# Reading an Antibody Interface on a DUF3990 Domain

Target, a DUF3990 domain-containing protein from Candidatus Parcubacteria bacterium: MTYLYHGSTTQNLKILEPRKRHTPYGEMNASIYATPSPAFAAAHSFPWTTDEGVELNVHGDHIVLTLPIGMKVRLQVPVSIYKVEDTGFVPTVKEITGYTWHTEQPVEIIEEIKYLSVEEAIVRSGGEVKYI
Starting antibody, heavy-chain and light-chain variable domains: VH: EVQLVQSGAEVKKPGESLKISCKGSGYNFSKSYLGWVRQMPGEGLEWLGIIDIADSDTKYSPSFQGQVTISVDKSINTAYLHWSSLKASDTAMYFCARYKTMYDNLLVVSLGLDPWGQGTLVTVSS VL: EIQMTQSPSTLSASVGDRVTITCRASQSISDDLAWYQQKPGKAPKLLIYKASTLQSGVPSRFSASGSGTEFTLTISGLQPDDFATYYCQQYYKVFSAFGQGTKVEIK

Predicted starting complex, target first:
Amino acid sequence: MTYLYHGSTTQNLKILEPRKRHTPYGEMNASIYATPSPAFAAAHSFPWTTDEGVELNVHGDHIVLTLPIGMKVRLQVPVSIYKVEDTGFVPTVKEITGYTWHTEQPVEIIEEIKYLSVEEAIVRSGGEVKYI
Amino acid sequence: EVQLVQSGAEVKKPGESLKISCKGSGYNFSKSYLGWVRQMPGEGLEWLGIIDIADSDTKYSPSFQGQVTISVDKSINTAYLHWSSLKASDTAMYFCARYKTMYDNLLVVSLGLDPWGQGTLVTVSS
Amino acid sequence: EIQMTQSPSTLSASVGDRVTITCRASQSISDDLAWYQQKPGKAPKLLIYKASTLQSGVPSRFSASGSGTEFTLTISGLQPDDFATYYCQQYYKVFSAFGQGTKVEIK
């Protein structure tokens, strides 16, 4: 049995529900996205835009999130990493690194791991945060 | 500073080929989306197509499919718009623009176009 | 294809006026709409994205609202720098489309 992880600042969920998204390539079917890497999930638990200088680098299973020091406050929010079974998930073809999986069905949460901050979630999951 | 710098104005004759360029700097060009927009003299903006720089995949407006080719050379952070045979009706200003995007739970979400290149005027006349 | 229709096509106004430009989509685009300002000989400039979010550096006299099929851009207290052509754009579908433009002219 293989597990996937989903990071969110919305805590205390019992089920993940599909959401619609509109990429530059258009509307995606309503989906839940998850990853086998808890650190990668944690790094994606808060929103950031292309103008904000955030960079995510993956070296094997090591995740490094680099961002401006002025954004440190953005990482100081409570977050949950949700553990789910991989049943019904398929690889997301157009995503970076091949670490992204998705499903169009609601998914029951096996475990919620709460952290006091996004930064703590990344570090405790084996990732690294660098400020520039 | 995030910038898109386009190649200079072109004066061509019908039937000639042309490739104009758009060079990106100040951001992660290789992990971005770039669009091309046409503006005919005295007229509005027309979306031509998009390229996903990461894998060079393209989509074209149905009105322009087969008329132009969008491509990229990631090694020099430069995208191109290419005509194999120009027509007088191709006379226009051509802009490149970066897709403003947001990561939201492992998915890239579109937020419009910013910044824009300065434009390349293409004049096709005999 | 999603059609975007702007109105009016031309608008005459004076400095200090409140102006409103309307954009209508042929089908729902949620809030995936942007507004741009373009001055003659220049590239368009992003003003608003997600129907109502002001782009950084844009003056607060610009505001926008709407969702679904009807959207408005409002300039409260028109300034000389605001005489330009304004475009809406849907980015809901990959085949994006712009409105025909609204030229704001000095009265």

Residues are numbered sequentially along each chain shown. Every structure and binding outcome here is a computed estimate from predicted interfaces; nothing has been measured.

The modelled site combines a loop (target R19 to E27), a strand (Y33 to T35), helix residues F40 and H44, a second loop (F46 to D51) and target K94. Most contacts come from the heavy chain. Its D52, D55 and D57 face target K94, while R98 and K100 pair with target D51. D104 pairs with target R19 and R21, and L106 sits among Y33, A34, T35, F40 and H44. The light chain adds a few contacts near target H22, Y25 and E27.

Each candidate below is compared with the template, the best design so far.

## 1. Heavy-chain R98N/D104Q/L106W

Problem: In the template, R98 forms a salt bridge with target D51, D104 pairs with target R19 and R21, and L106 packs against Y33, A34, T35, F40 and H44. Does the R98N/D104Q/L106W variant outperform the template in predicted binding?

Solution: No, it is predicted to underperform by a wide margin, and the template stays. The model gives no reliable placement for the new side chains. Two replacements remove charges that face opposite charges, a likely handicap, but the three effects cannot be separated.

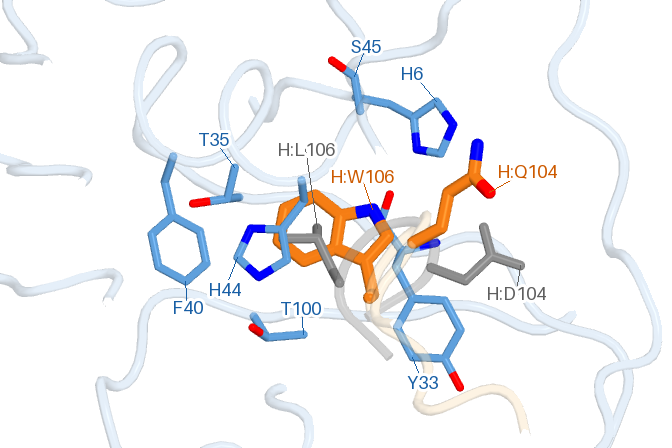
Heavy-chain L106W and D104Q near target Y33, F40 and H44, with old side chains gray, new ones orange and target residues blue. In every panel, a dashed line is a polar contact in that particular model; the discussion ignores those that don't recur across predictions.

## 2. Heavy-chain D57Y/R98K/N105H

Problem: D57 hydrogen-bonds to target Y25 and pairs with K94. R98 pairs with target D51, and N105 hydrogen-bonds to target G7, R19 and R21. Can the D57Y/R98K/N105H variant out-bind the template in the predictions?

Solution: No, it falls far short in the predictions, and the template stays. The new contacts cannot be read with confidence. R98K keeps its positive charge, whereas D57Y gives up the negative charge facing K94, which may contribute.

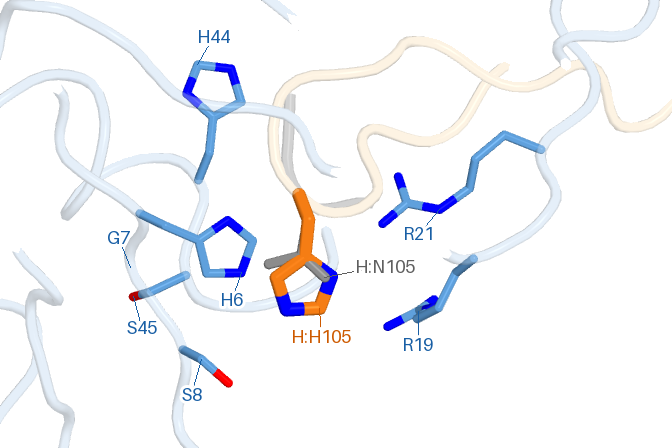
Heavy-chain N105H near target H6, G7, R19 and R21.

## 3. Heavy-chain D57I/M102L/Y103F

Problem: D57 again faces target Y25 and K94. M102 packs on target P47 and T49, while Y103 packs on H44 and W48 and shares a backbone-backbone hydrogen bond with W48. Is tighter or looser binding predicted after D57I/M102L/Y103F?

Solution: Looser, by prediction, so the template stays. No dependable interface emerges to compare. Isoleucine cannot replace aspartate's charge or its side-chain hydrogen bonding, a plausible cost, though the other two replacements may share the blame.

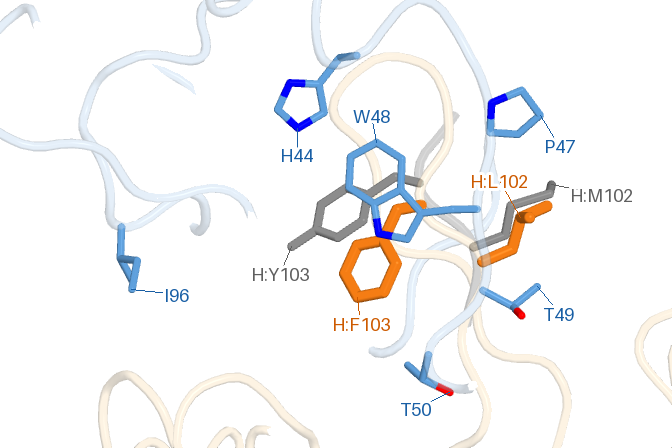
Heavy-chain Y103F and M102L near target H44, P47, W48 and T49.

## 4. Heavy-chain M102E/Y103V

Problem: The same two neighbors change differently: M102, on target P47 and T49, becomes glutamate, and Y103, on target H44 and W48, becomes valine. Could M102E/Y103V cost the binder some of its predicted grip on the target?

Solution: No, the predicted grip tightens, and this candidate becomes the template. E102 and V103 keep their predecessors' contacts, including the backbone pairing with W48, and heavy-chain L111 now reaches T49. Such small differences do not really explain the gain, which belongs to the pair.

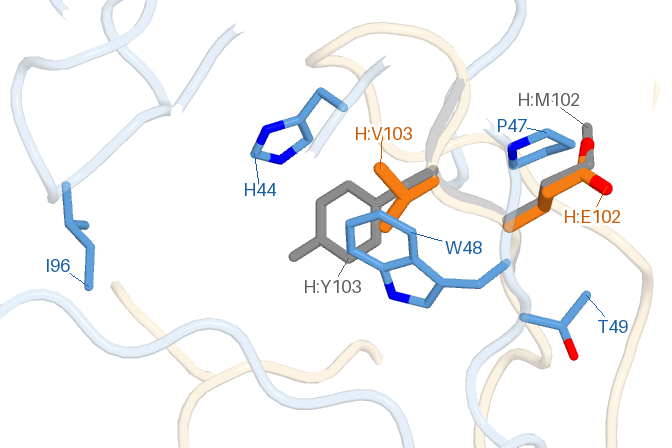
Heavy-chain Y103V and M102E near target H44, P47, W48 and T49.

## 5. Heavy-chain L106F with light-chain D32S/Y92H

Problem: Heavy-chain L106 packs among target Y33, A34, T35, F40 and H44. Light-chain D32 only grazes target H22, and light-chain Y92 packs on it. Does L106F/D32S/Y92H leave predicted binding unchanged?

Solution: No, predicted binding goes down, and the template stays. F106 keeps every leucine contact and adds A41 and T100, while H92 gains a hydrogen bond to H22. More contacts do not mean a better prediction here; phenylalanine's extra bulk may fit less comfortably, but the contacts leave the cause open.

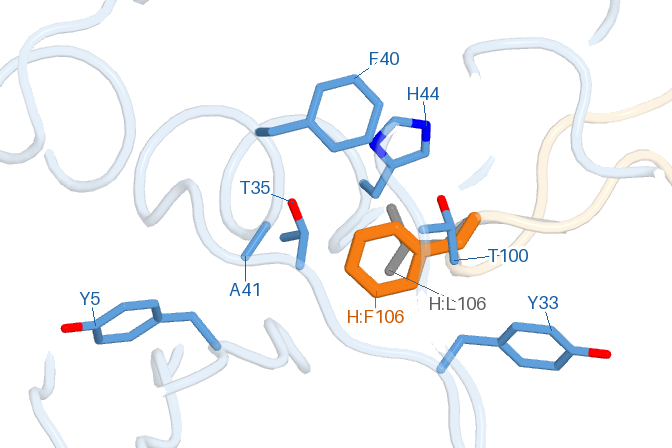
Heavy-chain L106F near target Y33, F40, A41, H44 and T100.

## 6. Heavy-chain N105Q/V109H

Problem: In the current template N105 packs on target H6, and V109 packs on target R21. Does the N105Q/V109H variant outperform the template in predicted binding?

Solution: No, they are predicted to perform about alike, and the template stays. Q105 adds hydrogen bonds to target S8 and R19 and a backbone pairing with H44. H109 bonds to the backbone of H22, but heavy-chain S110 loses its own backbone pairing there. Gains and losses may offset each other.

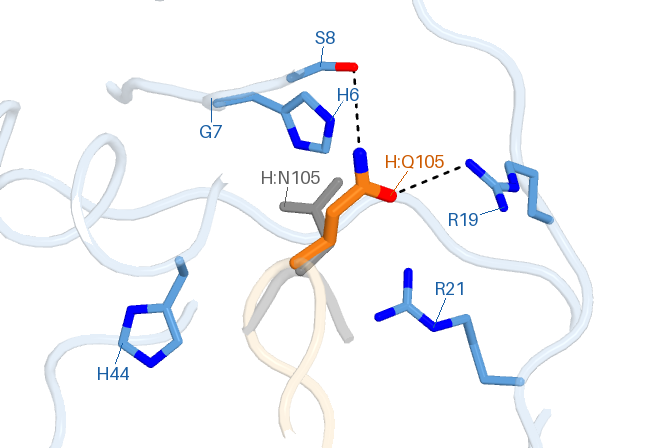
Heavy-chain N105Q near target H6, S8, R19 and H44.

## 7. Heavy-chain I50M/L107I

Problem: I50 packs on target P24 and Y25, and L107 on target R21, T23 and Y33. Can the I50M/L107I variant out-bind the template in the predictions?

Solution: Yes, it is predicted to, and it becomes the template. I107 holds all three leucine contacts. M50 keeps P24 but not Y25, and heavy-chain D52, D57 and K59 also stop packing on Y25. Heavy-chain V108 gains P24. Both positions stay hydrophobic, yet the contacts do not account for the improvement.

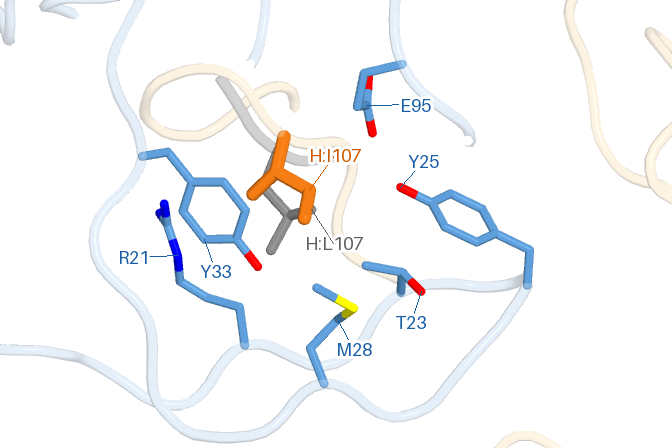
Heavy-chain L107I near target R21, T23 and Y33.

## 8. Heavy-chain Y99W/V103F/D104P

Problem: Y99 packs on target P24, V103 packs on and backbone-pairs with target W48, and D104 forms salt bridges with target R19 and R21. Is tighter or looser binding predicted after Y99W/V103F/D104P?

Solution: Looser, by a large predicted margin, so the template stays. The modelled interface is too uncertain to interpret. Proline carries no charge to answer the two arginines, a likely loss, though no replacement is tested alone.

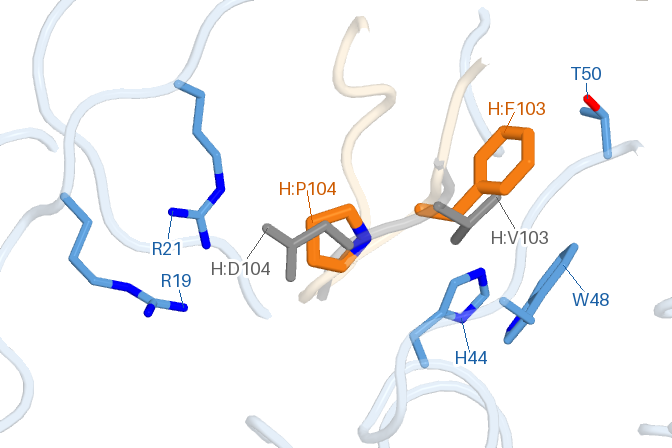
Heavy-chain V103F and D104P near target R19, R21 and W48.

## 9. Heavy-chain L106G/I107F

Problem: L106 fills the space among target Y33, A34, T35, F40 and H44, beside I107 on target R21, T23 and Y33. Could L106G/I107F cost the binder some of its predicted grip?

Solution: Yes, the predicted grip loosens greatly, and the template stays. G106 merely grazes Y33 and H44. F107 trades T23 for M28. Glycine has no side chain to replace leucine's hydrophobic packing, which probably hurts, although F107 may contribute.

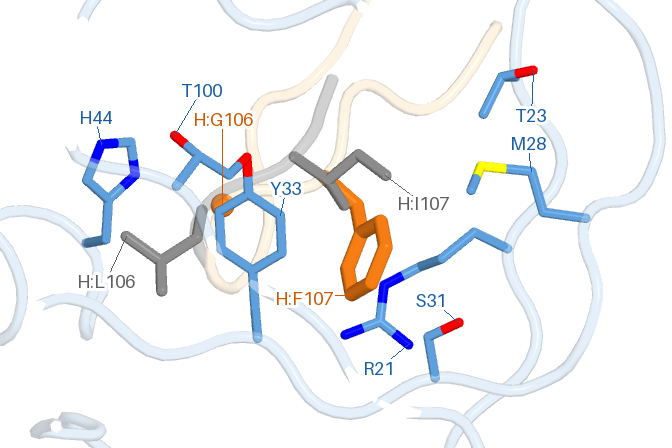
Heavy-chain I107F and L106G near target R21, M28, Y33 and H44.

## 10. Heavy-chain N105Q/L106K

Problem: N105 hydrogen-bonds to target H6 and the backbone of G7, and L106 keeps its hydrophobic packing around target F40. Does N105Q/L106K leave predicted binding unchanged?

Solution: No, predicted binding goes down sharply, and the template stays. The new contacts are unresolved. Since N105Q roughly ties in candidate 6, suspicion falls on L106K, which would place a charge among largely hydrophobic contacts.

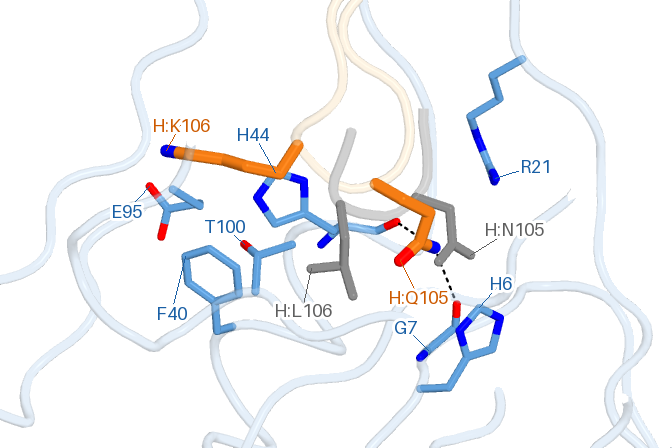
Heavy-chain L106K and N105Q near target H6, G7, F40 and H44.

## 11. Heavy-chain M50W/I107Y

Problem: M50 packs on target P24, and I107 on target R21, T23 and Y33. Does the M50W/I107Y variant outperform the template in predicted binding?

Solution: No, it is predicted to underperform badly, and the template stays. W50 adds Y25, and Y107 hydrogen-bonds to R19 and R21 but loses T23. Meanwhile, heavy-chain D52 loses its salt bridge with K94, and Y99 leaves P24. The larger aromatic side chains may disturb these neighbors.

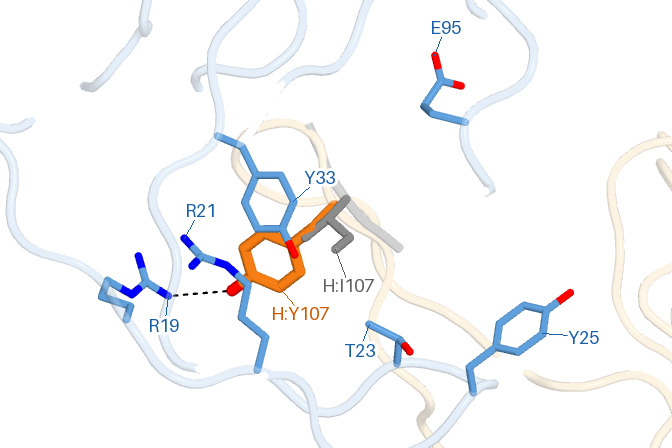
Heavy-chain I107Y near target R19, R21, T23 and Y33.

## 12. Heavy-chain D55S/I107Q

Problem: D55 forms a salt bridge with target K94, while I107 packs on target R21, T23 and Y33. Can the D55S/I107Q variant out-bind the template in the predictions?

Solution: No, it falls short in the predictions, and the template stays. S55 has no lasting target contact, and Q107 loses T23. Heavy-chain D52 also loses K94, and D104 loses R19. Weaker charge pairing is a reasonable suspect, but the polar Q107 may matter too.

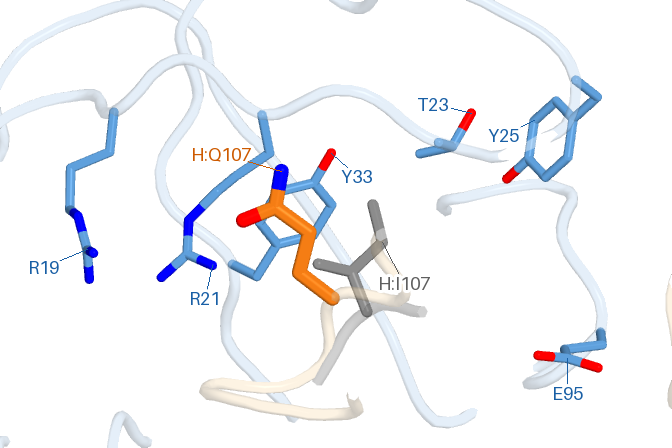
Heavy-chain I107Q near target R19, R21, T23 and Y33.

## 13. Heavy-chain D52Y/D55Y/E102I

Problem: D52 and D55 both form salt bridges with target K94, and E102 packs on target P47 and T49. Is tighter or looser binding predicted after D52Y/D55Y/E102I?

Solution: Looser, and by a large predicted margin; the template stays. The model cannot place the altered interface convincingly. Two of the negative charges facing K94 disappear together, which likely hurts, while the effect of E102I remains hidden.

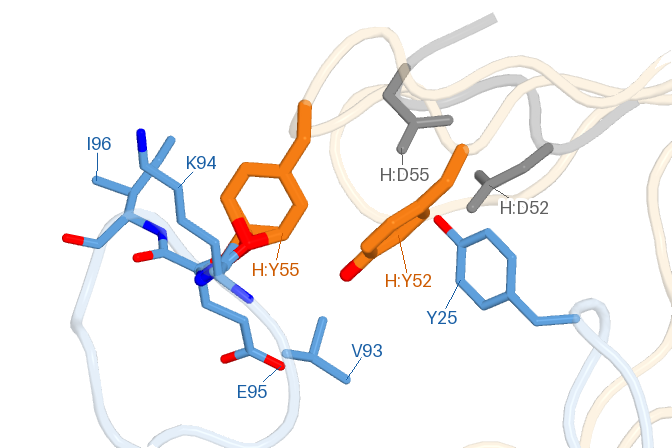
Heavy-chain D55Y and D52Y near target Y25 and K94.

## 14. Heavy-chain N105Q/S110N with light-chain D32S

Problem: Heavy-chain N105 hydrogen-bonds to target H6 and the backbone of G7. Heavy-chain S110 backbone-pairs with target H22, which light-chain D32 only brushes. Could N105Q/S110N/D32S cost the binder some of its predicted grip?

Solution: No, the predicted grip tightens, and this candidate becomes the template. Q105 keeps G7, packs on H6, hydrogen-bonds to S8, R19 and R21, and backbone-pairs with H44. N110 retains its H22 pairing and adds packing on T23 and P24. Glutamine's longer polar side chain may help, but the three replacements share the credit.

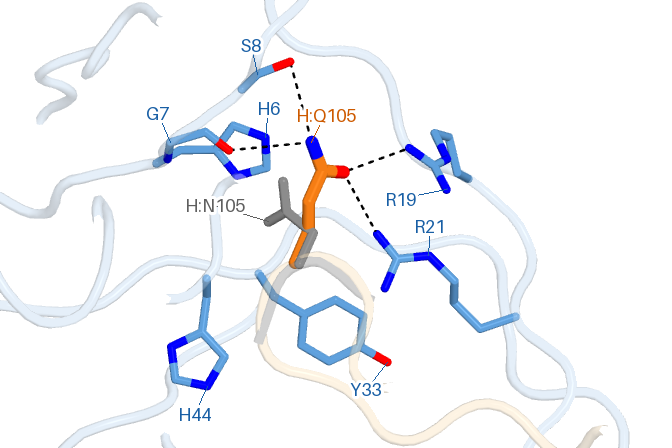
Heavy-chain N105Q near target H6, G7, S8, R19, R21 and H44.

## 15. Heavy-chain D104E with light-chain K93S

Problem: Heavy-chain D104 forms a salt bridge with target R19 and a backbone hydrogen bond to R21. Light-chain K93 only skims target G26. Does D104E/K93S leave predicted binding unchanged?

Solution: Yes, essentially unchanged by prediction, and the template stays. E104 keeps the R19 salt bridge but loses the backbone bond to R21, and S93 still just skims G26. The preserved negative charge may explain why so little shifts.

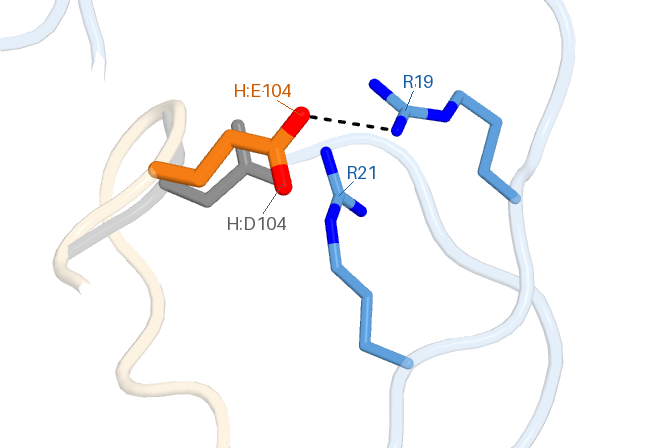
Heavy-chain D104E near target R19 and R21.

## 16. Heavy-chain D104E/L113F

Problem: D104 has the same contacts with target R19 and R21, while L113 has no steady target contact. Does the D104E/L113F variant outperform the template in predicted binding?

Solution: No, the two are predicted to perform about alike, and the template stays. E104 now forms salt bridges with both arginines but again loses its backbone bond, and Q105 loses its bond to G7. F113 still makes no steady contact. The mixed changes fit a tie.

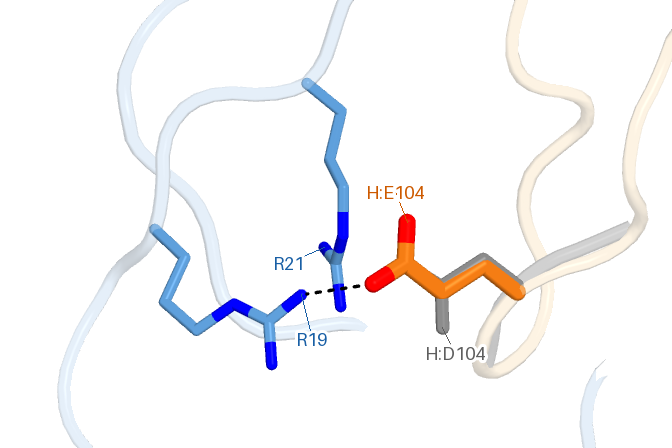
Heavy-chain D104E near target R19 and R21.

## The best design and what this target wants

The best design is candidate 14, predicted to bind far better than the start. It carries heavy-chain I50M/M102E/Y103V/N105Q/L107I/S110N and light-chain D32S.

Final antibody, heavy-chain and light-chain variable domains: VH: EVQLVQSGAEVKKPGESLKISCKGSGYNFSKSYLGWVRQMPGEGLEWLGMIDIADSDTKYSPSFQGQVTISVDKSINTAYLHWSSLKASDTAMYFCARYKTEVDQLIVVNLGLDPWGQGTLVTVSS VL: EIQMTQSPSTLSASVGDRVTITCRASQSISDSLAWYQQKPGKAPKLLIYKASTLQSGVPSRFSASGSGTEFTLTISGLQPDDFATYYCQQYYKVFSAFGQGTKVEIK

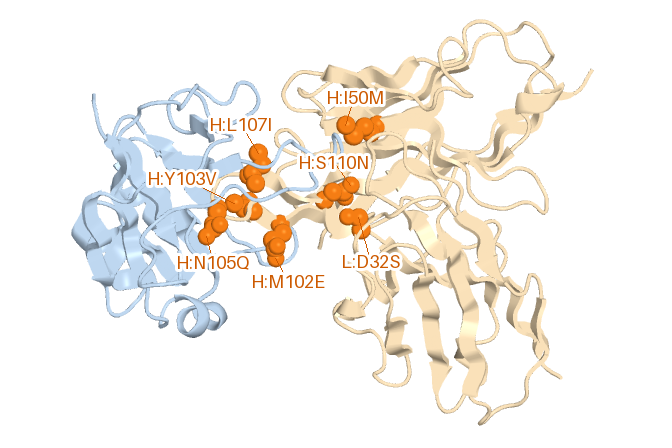
The whole final complex, with the target pale blue, the binder pale orange and the side chains that differ from the start as orange spheres.

The predictions favor a heavy chain that matches this target's charges and fills its hydrophobic patch. Near target K94, keep acidic side chains at heavy-chain 52, 55 and 57: every candidate that replaces one ranks lower, though always alongside other changes. Near target R19 and R21, position 104 wants a negative charge; aspartate and glutamate rank alike, while candidates with glutamine or proline fall far behind. Arginine at 98 pairs with target D51, but its own importance is never isolated.

At 106, leucine is the safest choice among target Y33, F40 and H44. Glycine, lysine, phenylalanine and tryptophan all appear in lower-ranked candidates, with the case against lysine the clearest. Position 107 suits a compact hydrophobic residue such as isoleucine, and 50 accepts methionine; avoid large aromatics at both, with the caution that they were tested together or with other changes.

At 105, glutamine offers polar reach toward target H6, G7, S8, R19 and R21, but it does not guarantee a gain. Valine at 103, paired with glutamate at 102, is favored beside target W48 and P47, while phenylalanine at 103 appears only in weaker candidates. Above all, do not simply count contacts: some candidates gain them and still rank lower.